# Designing a nanobody against PemK

The nanobody covers a mixed surface on the growth inhibitor PemK: strands bearing hydrophobic and charged side chains, an acidic loop, and one face of a helix. Every binding effect described here, like every structure, is computed rather than measured.

PemK sequence: MALPTPAPGLVISYAYLWRDQAGAGAEEGRKDRPCAIVLTTRDDEGDTVVYVAPITHSRPEGDHTAVALPPGVKRRLGLDAAASWIITRELNRFVWPGYDLRPVSRDKPDVFAWGFLPVELLEAVKRAVAAHQRAKRLRAVDRG

Starting nanobody: EVQLVESGGGLVQAGGSLRLSCVASGIDLDTYFMAWYRQPPGNERDWVATIVLDEISYADSVKGRFTVSRDNAKNTLYLQMNSLEPEDTATYYCWDFMQDIWGQGTLVTVSS

Numbering runs sequentially along each chain and follows no antibody scheme. Of the binder's recognition loops, CDR1 meets the target helix at Gln133 and Arg134, CDR2 crosses the strands near Tyr51 and Arg93, and CDR3 lies by Leu39 and Lys126. Each candidate is made from the best design so far, called the baseline, and compared with it.

## Thr50 to Tyr and Phe97 to Tyr

What do tyrosines do at binder positions 50 in CDR2 and 97 in CDR3? The candidate ranks lower. Where Thr50 only grazes the target's Thr41, Tyr50 presses against Thr41 and Arg42, and Tyr97 settles onto Leu39. The binder's Glu55, however, loses its hydrogen bond to target Tyr51, suggesting that added bulk disturbs the fit nearby.

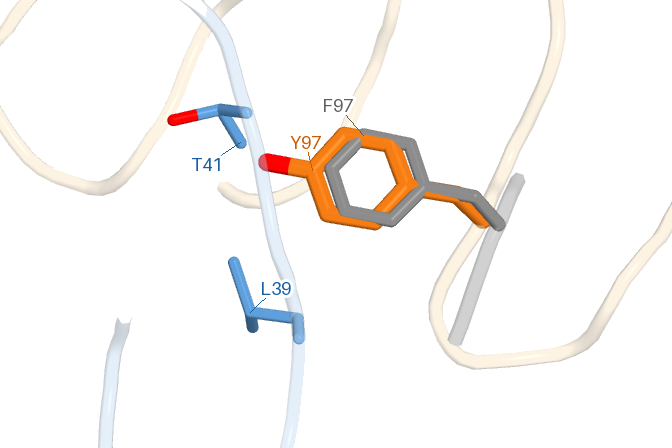
Phe97 to Tyr near Leu39 and Thr41, with the old side chain gray, the new one orange and target residues blue. Each close-up shows one of several predicted models, with close polar atoms joined by dashes; a bond that most other predictions lack is treated as absent in the text.

## Met98 to Leu

How does a branched leucine compare with the flexible Met98 of CDR3? This candidate is predicted to bind far more weakly. Met98 rests on the target's Leu39, Lys126 and Val129. The substituted binder cannot be placed reliably, so there are no new contacts to explain the drop.

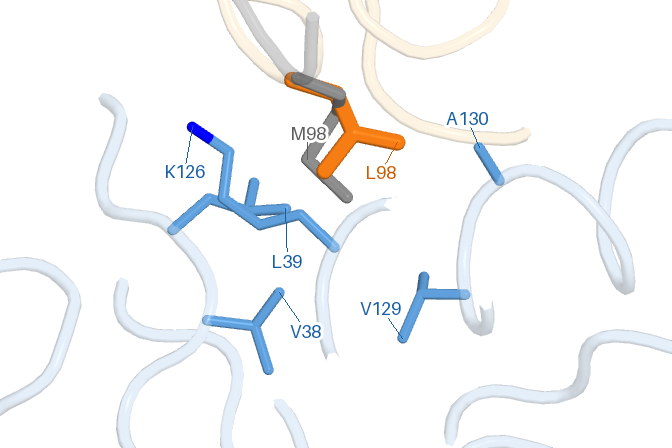
Met98 to Leu near target Val38, Leu39, Lys126, Val129 and Ala130.

## Glu55 to Lys and Phe97 to Ala

What follows from reversing a CDR2 charge while removing a CDR3 ring? Predicted affinity increases, and both substitutions enter the baseline. Glu55 pairs with the target's Arg93 but sits near the like charge of Asp142. Lys55 inverts this arrangement, forming a salt bridge to Asp142 while lying against Arg93. Ala97, like Phe97, has little contact, and binder Thr50 gains a hydrogen bond to target Thr41. Either substitution could account for the gain.

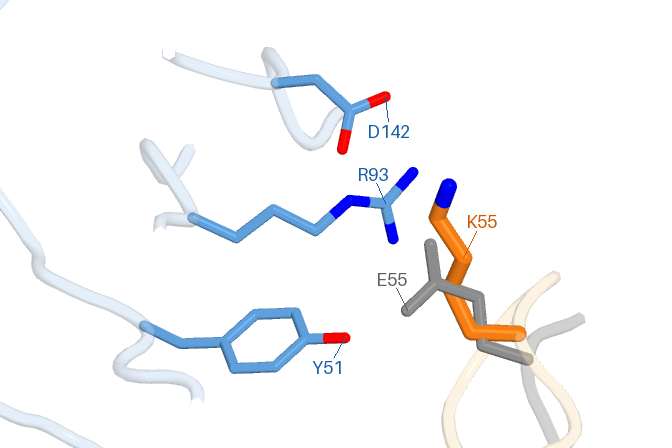
Glu55 to Lys beside target Tyr51, Arg93 and Asp142.

## Ile56 to His and Met98 to Asp

How does the binder fare with histidine in CDR2 and aspartate in CDR3? It ranks far lower, and its position on PemK becomes uncertain. Ile56 only skims the target's Asp44, whereas Met98 lies against Val38 and Lys126. Putting a short, charged side chain in that partly hydrophobic site is the likelier cause, though the pair leaves this open.

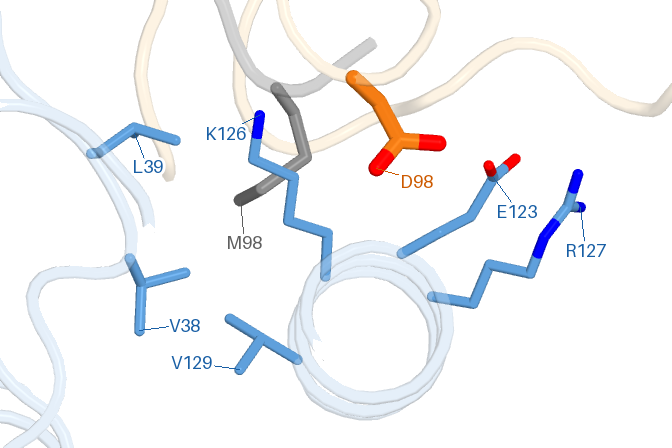
Met98 to Asp among target residues including Val38, Leu39, Glu123 and Lys126.

## Asp28 to Leu and Asp54 to Thr

What happens when these aspartates, in CDR1 and CDR2, become neutral? The change is computed to be unfavorable. Leu28 makes fuller contact with the target's Arg134 than Asp28 does, but Thr54 cannot replace the salt bridge from Asp54 to target Arg93. That loss may outweigh the added packing.

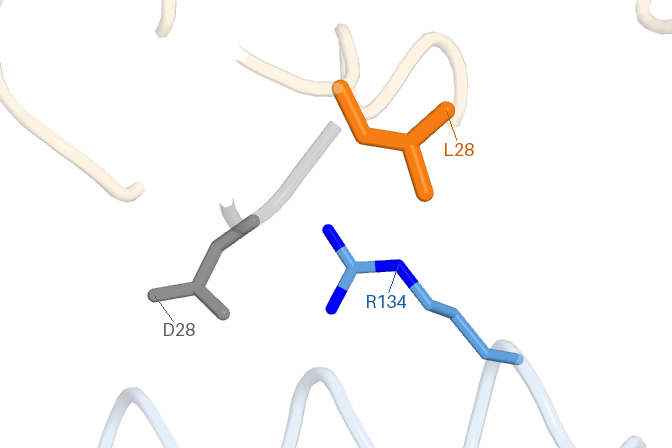
Asp28 to Leu beside target Arg134, with the old binder superimposed on the new pose.

## Leu53 to Tyr

How does a larger, aromatic side chain suit position 53 in CDR2? Predicted affinity decreases sharply. Tyr53 keeps the leucine's contacts with target Gln133 and Leu138, extends to Arg139 and Ala140, and hydrogen bonds to the target backbone. Meanwhile, binder Lys55 loses its salt bridge to Asp142, and Thr50 its packing on Thr41. Accommodating the ring appears to cost more than its contacts return.

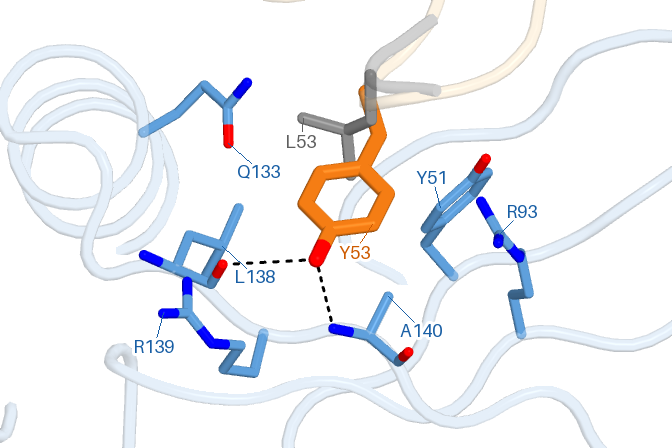
Leu53 to Tyr among target residues including Gln133, Leu138, Arg139 and Ala140.

## Met98 to Leu alongside Lys55 and Ala97

What does leucine at CDR3 position 98 do in the present baseline? The candidate is predicted to bind more tightly, so Leu98 is carried forward. It retains the methionine's packing and backbone hydrogen bond with target Lys126 and exchanges Val38 for Ala130. Binder Phe33 gains contact with target Leu138, although Asp30 loses a salt bridge to Arg134.

The same substitution ranks far lower in the starting design, so its effect depends on position 55, position 97 or both. Perhaps the small neighboring Ala97 lets leucine settle against the helix.

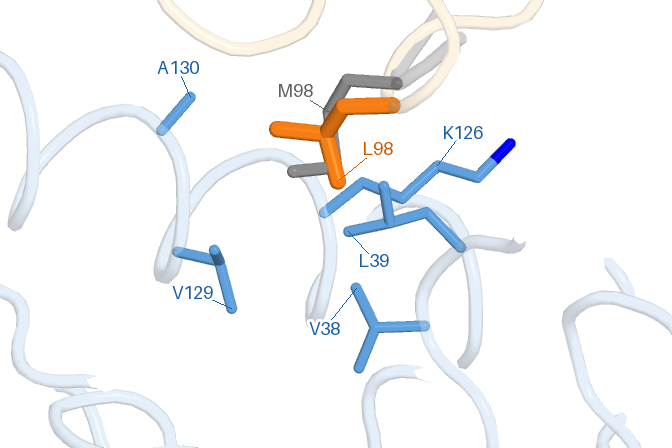
Met98 to Leu with target Val38, Leu39, Lys126, Val129 and Ala130.

## Asp30 to Glu and Asp54 to Gln

What comes of a longer acid in CDR1 and a neutral amide in CDR2? Predicted affinity decreases. Glu30 forms a salt bridge with the target's Arg134, which Asp30 only brushes in this baseline. Gln54 gives up the bridge to target Arg93 and finds no lasting partner. Together with the Thr54 candidate, this suggests that the charge at position 54 matters.

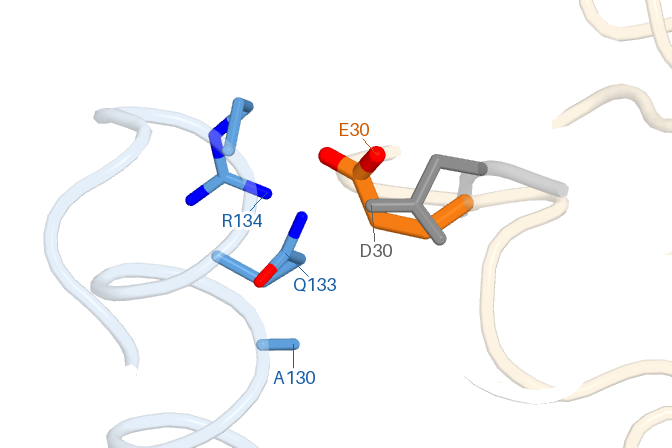
Asp30 to Glu near target Ala130, Gln133 and Arg134.

## Asp30 to Val and Val52 to Ser

What if CDR1 gains a valine while CDR2 trades one for serine? This pair ranks lower than the baseline. Val30 leans on the target's Arg134, and Ser52 hydrogen bonds to Tyr51 in place of the valine's nonpolar contact. Binder Phe33 shifts from target Gln133 to Tyr51, and Leu53 parts from Leu138. A small polar residue may loosen this hydrophobic cluster, though Val30 could also contribute.

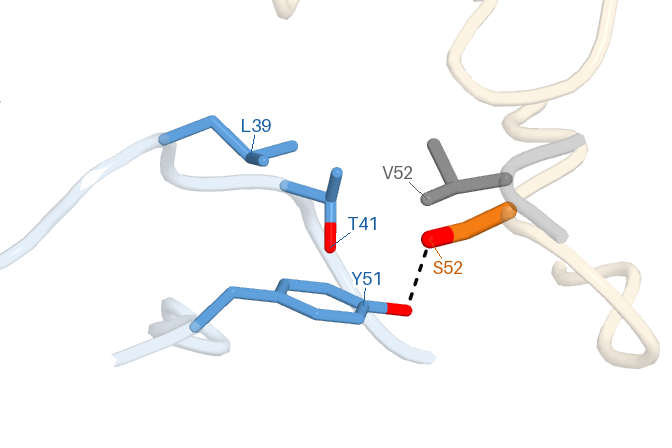
Val52 to Ser beside target Leu39, Thr41 and Tyr51.

## Asp100 to Arg

How does a charge reversal at position 100 in CDR3 play out? It is computed to be strongly unfavorable. Asp100 has only glancing contact with the target's Lys126, and Arg100 has just as little with Pro8 and Thr40. Losing a negative charge near the lysine may matter, but these contacts do not explain so large an effect.

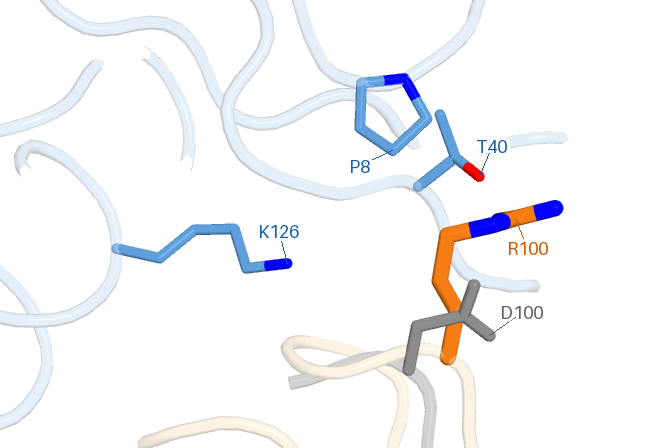
Asp100 to Arg near target Pro8, Thr40 and Lys126.

## Leu29 to Ala

What is the effect of trimming Leu29 in CDR1 to alanine? The candidate ranks higher and becomes the baseline. Leu29 has no consistent contact with PemK, and Ala29 scarcely reaches the target's Arg134, so the benefit is probably indirect. Binder Asp30 now lies against Arg134 and regains its salt bridge, as though the smaller neighbor lets the loop adjust. Framework Lys63 also gains a hydrogen bond to the backbone of target Asp44.

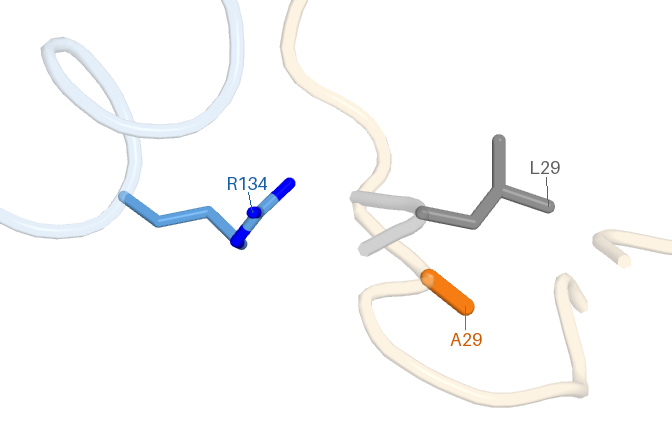
Leu29 to Ala near target Arg134.

## Ser57 to Thr

Does an added methyl group at CDR2 position 57 make a difference? Predicted affinity is essentially unchanged, and the baseline keeps serine. Either residue hydrogen bonds to the backbone of target Arg42 and lies along Asp43 and Asp44, consistent with their shared hydroxyl doing the same job.

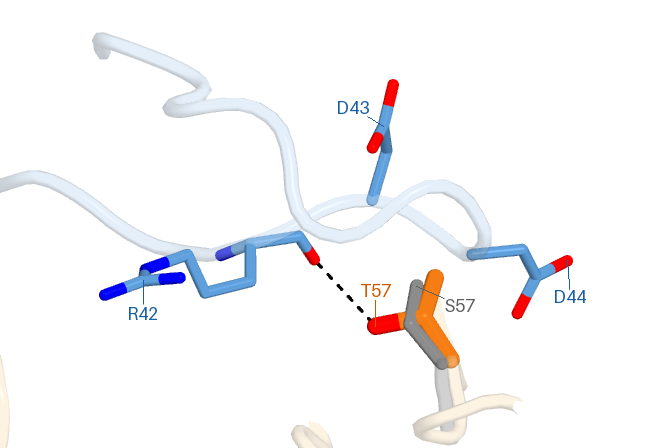
Ser57 to Thr beside target Arg42, Asp43 and Asp44.

## Asp28 to Glu and Leu53 to Glu

How do glutamates fare at these CDR1 and CDR2 positions? The binder is predicted to bind much more weakly. Glu28 stays against the target's Arg134 but lacks the aspartate's salt bridge, and Glu53 abandons the leucine's contacts with Gln133 and Leu138. The bridges from binder Asp30 to Arg134 and Asp54 to Arg93 also disappear. A charge in the leucine's place plausibly unsettles both loops.

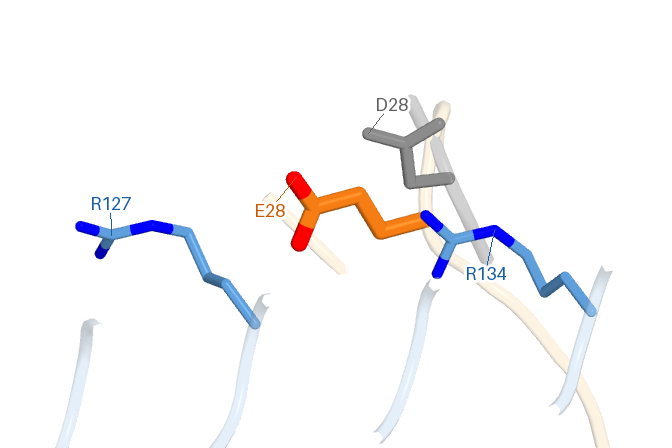
Asp28 to Glu near target Arg127 and Arg134.

## Asp28 to Glu and Ser57 to Tyr

What if Glu28 is paired with tyrosine at position 57? The candidate ranks about level with the baseline, which stays in place. Glu28 now preserves the aspartate's interactions with target Arg134, pointing to Glu53 as the likelier problem in the previous pair. Tyr57 remains against the target's Asp43 and Asp44 but loses the hydrogen bond to the Arg42 backbone. Binder Thr50 picks one up, perhaps compensating.

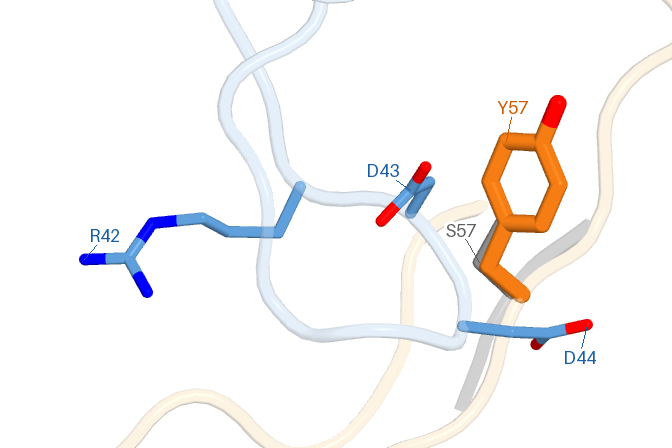
Ser57 to Tyr beside target Arg42, Asp43 and Asp44.

## Tyr32 to His and Leu98 to Tyr

What results from a smaller ring in CDR1 and a new ring in CDR3? There is a large decrease in predicted affinity. His32 adds a hydrogen bond to the target's Gln133. Tyr98 adds one to the Lys126 backbone and contacts Val38 instead of Ala130. Elsewhere, binder Asp28 loses packing on Arg134, Phe33 leaves Leu138, and Lys63 loses its hydrogen bond to Asp44. The bulky Tyr98 may shift the binder, but His32 cannot be excluded as a cause.

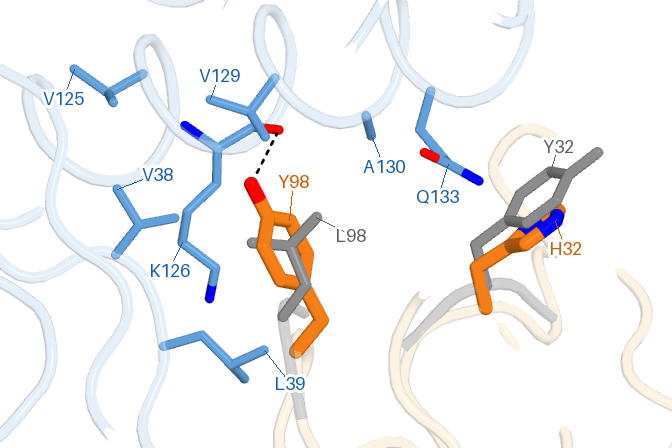
Leu98 to Tyr and Tyr32 to His among target residues including Val38, Leu39, Lys126 and Gln133.

## Tyr32 to Phe and Ser57 to Asn

How does the binder respond to losing a CDR1 hydroxyl and gaining a CDR2 amide? The pair is computed to be roughly neutral and is not kept. Phe32 maintains contact with the target's Gln133 and also reaches Arg134, so the hydroxyl seems dispensable. Asn57 hydrogen bonds to target Asp44 instead of the Arg42 backbone, possibly an even exchange.

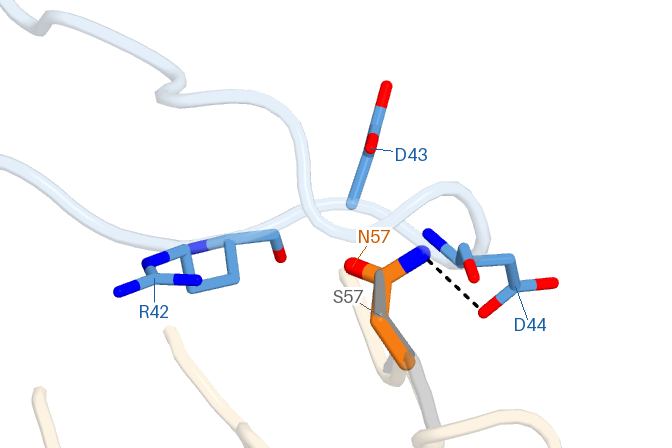
Ser57 to Asn beside target Arg42, Asp43 and Asp44.

## Tyr58 to His and Ala97 to Lys

What do histidine in CDR2 and lysine in CDR3 do together? They give a candidate that ranks lower. His58 preserves the tyrosine's backbone hydrogen bond to target Asp44. Unlike the small alanine, Lys97 reaches the target's Thr41, while binder Thr50 loses its packing there and Phe33 loses Leu138. Crowding by the lysine is a possible explanation.

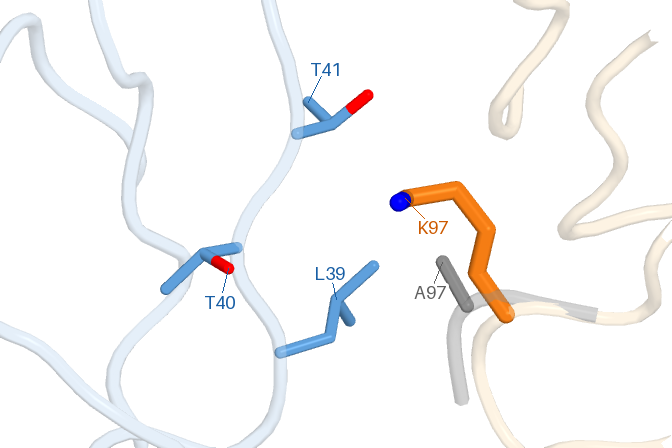
Ala97 to Lys near target Leu39, Thr40 and Thr41.

## Leu29 to Ala, Glu55 to Lys, Phe97 to Ala and Met98 to Leu

The best design overall carries these four substitutions. It ranks far higher than the starting nanobody, and its interface is predicted with confidence.

Final nanobody: EVQLVESGGGLVQAGGSLRLSCVASGIDADTYFMAWYRQPPGNERDWVATIVLDKISYADSVKGRFTVSRDNAKNTLYLQMNSLEPEDTATYYCWDALQDIWGQGTLVTVSS

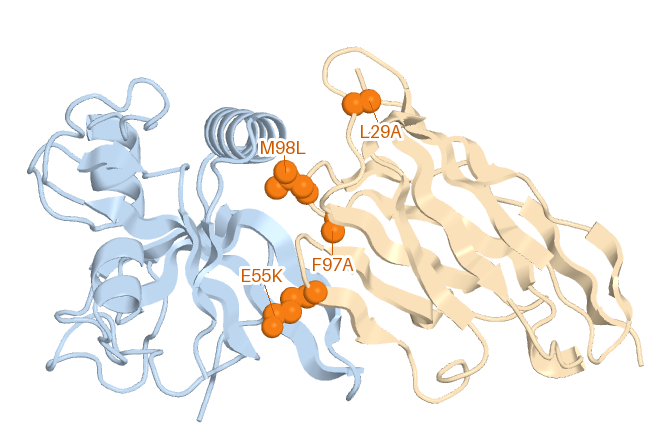
The final complex, with PemK pale blue, the binder pale orange and the side chains that differ from the start as orange spheres.

Along the PemK helix, the predictions favor acidic binder residues at 28 and 30 facing Arg134, and aromatic rings at 32 and 33 against Gln133. They favor leucine at 98, between target Leu39, Lys126 and Ala130, when Lys55 and Ala97 accompany it. Alanine suits position 29 and apparently 97, although neither makes much contact.

Across the strands, they favor compact hydrophobic residues at binder positions 52 and 53, threonine at 50 against Thr41, and complementary charges, with Asp54 facing target Arg93 and Lys55 facing Asp142. Position 57, beside the acidic loop, accepts varied side chains.

The predictions argue most directly against tyrosine at 53 and arginine at 100. Paired substitutions also caution against neutralizing 54, putting an acid at 53 or 98, and adding bulk at 97 or 98. On this surface, a new contact can come at the expense of established ones, so the predictions favor side chains that fit while leaving the surrounding packing and salt bridges largely intact.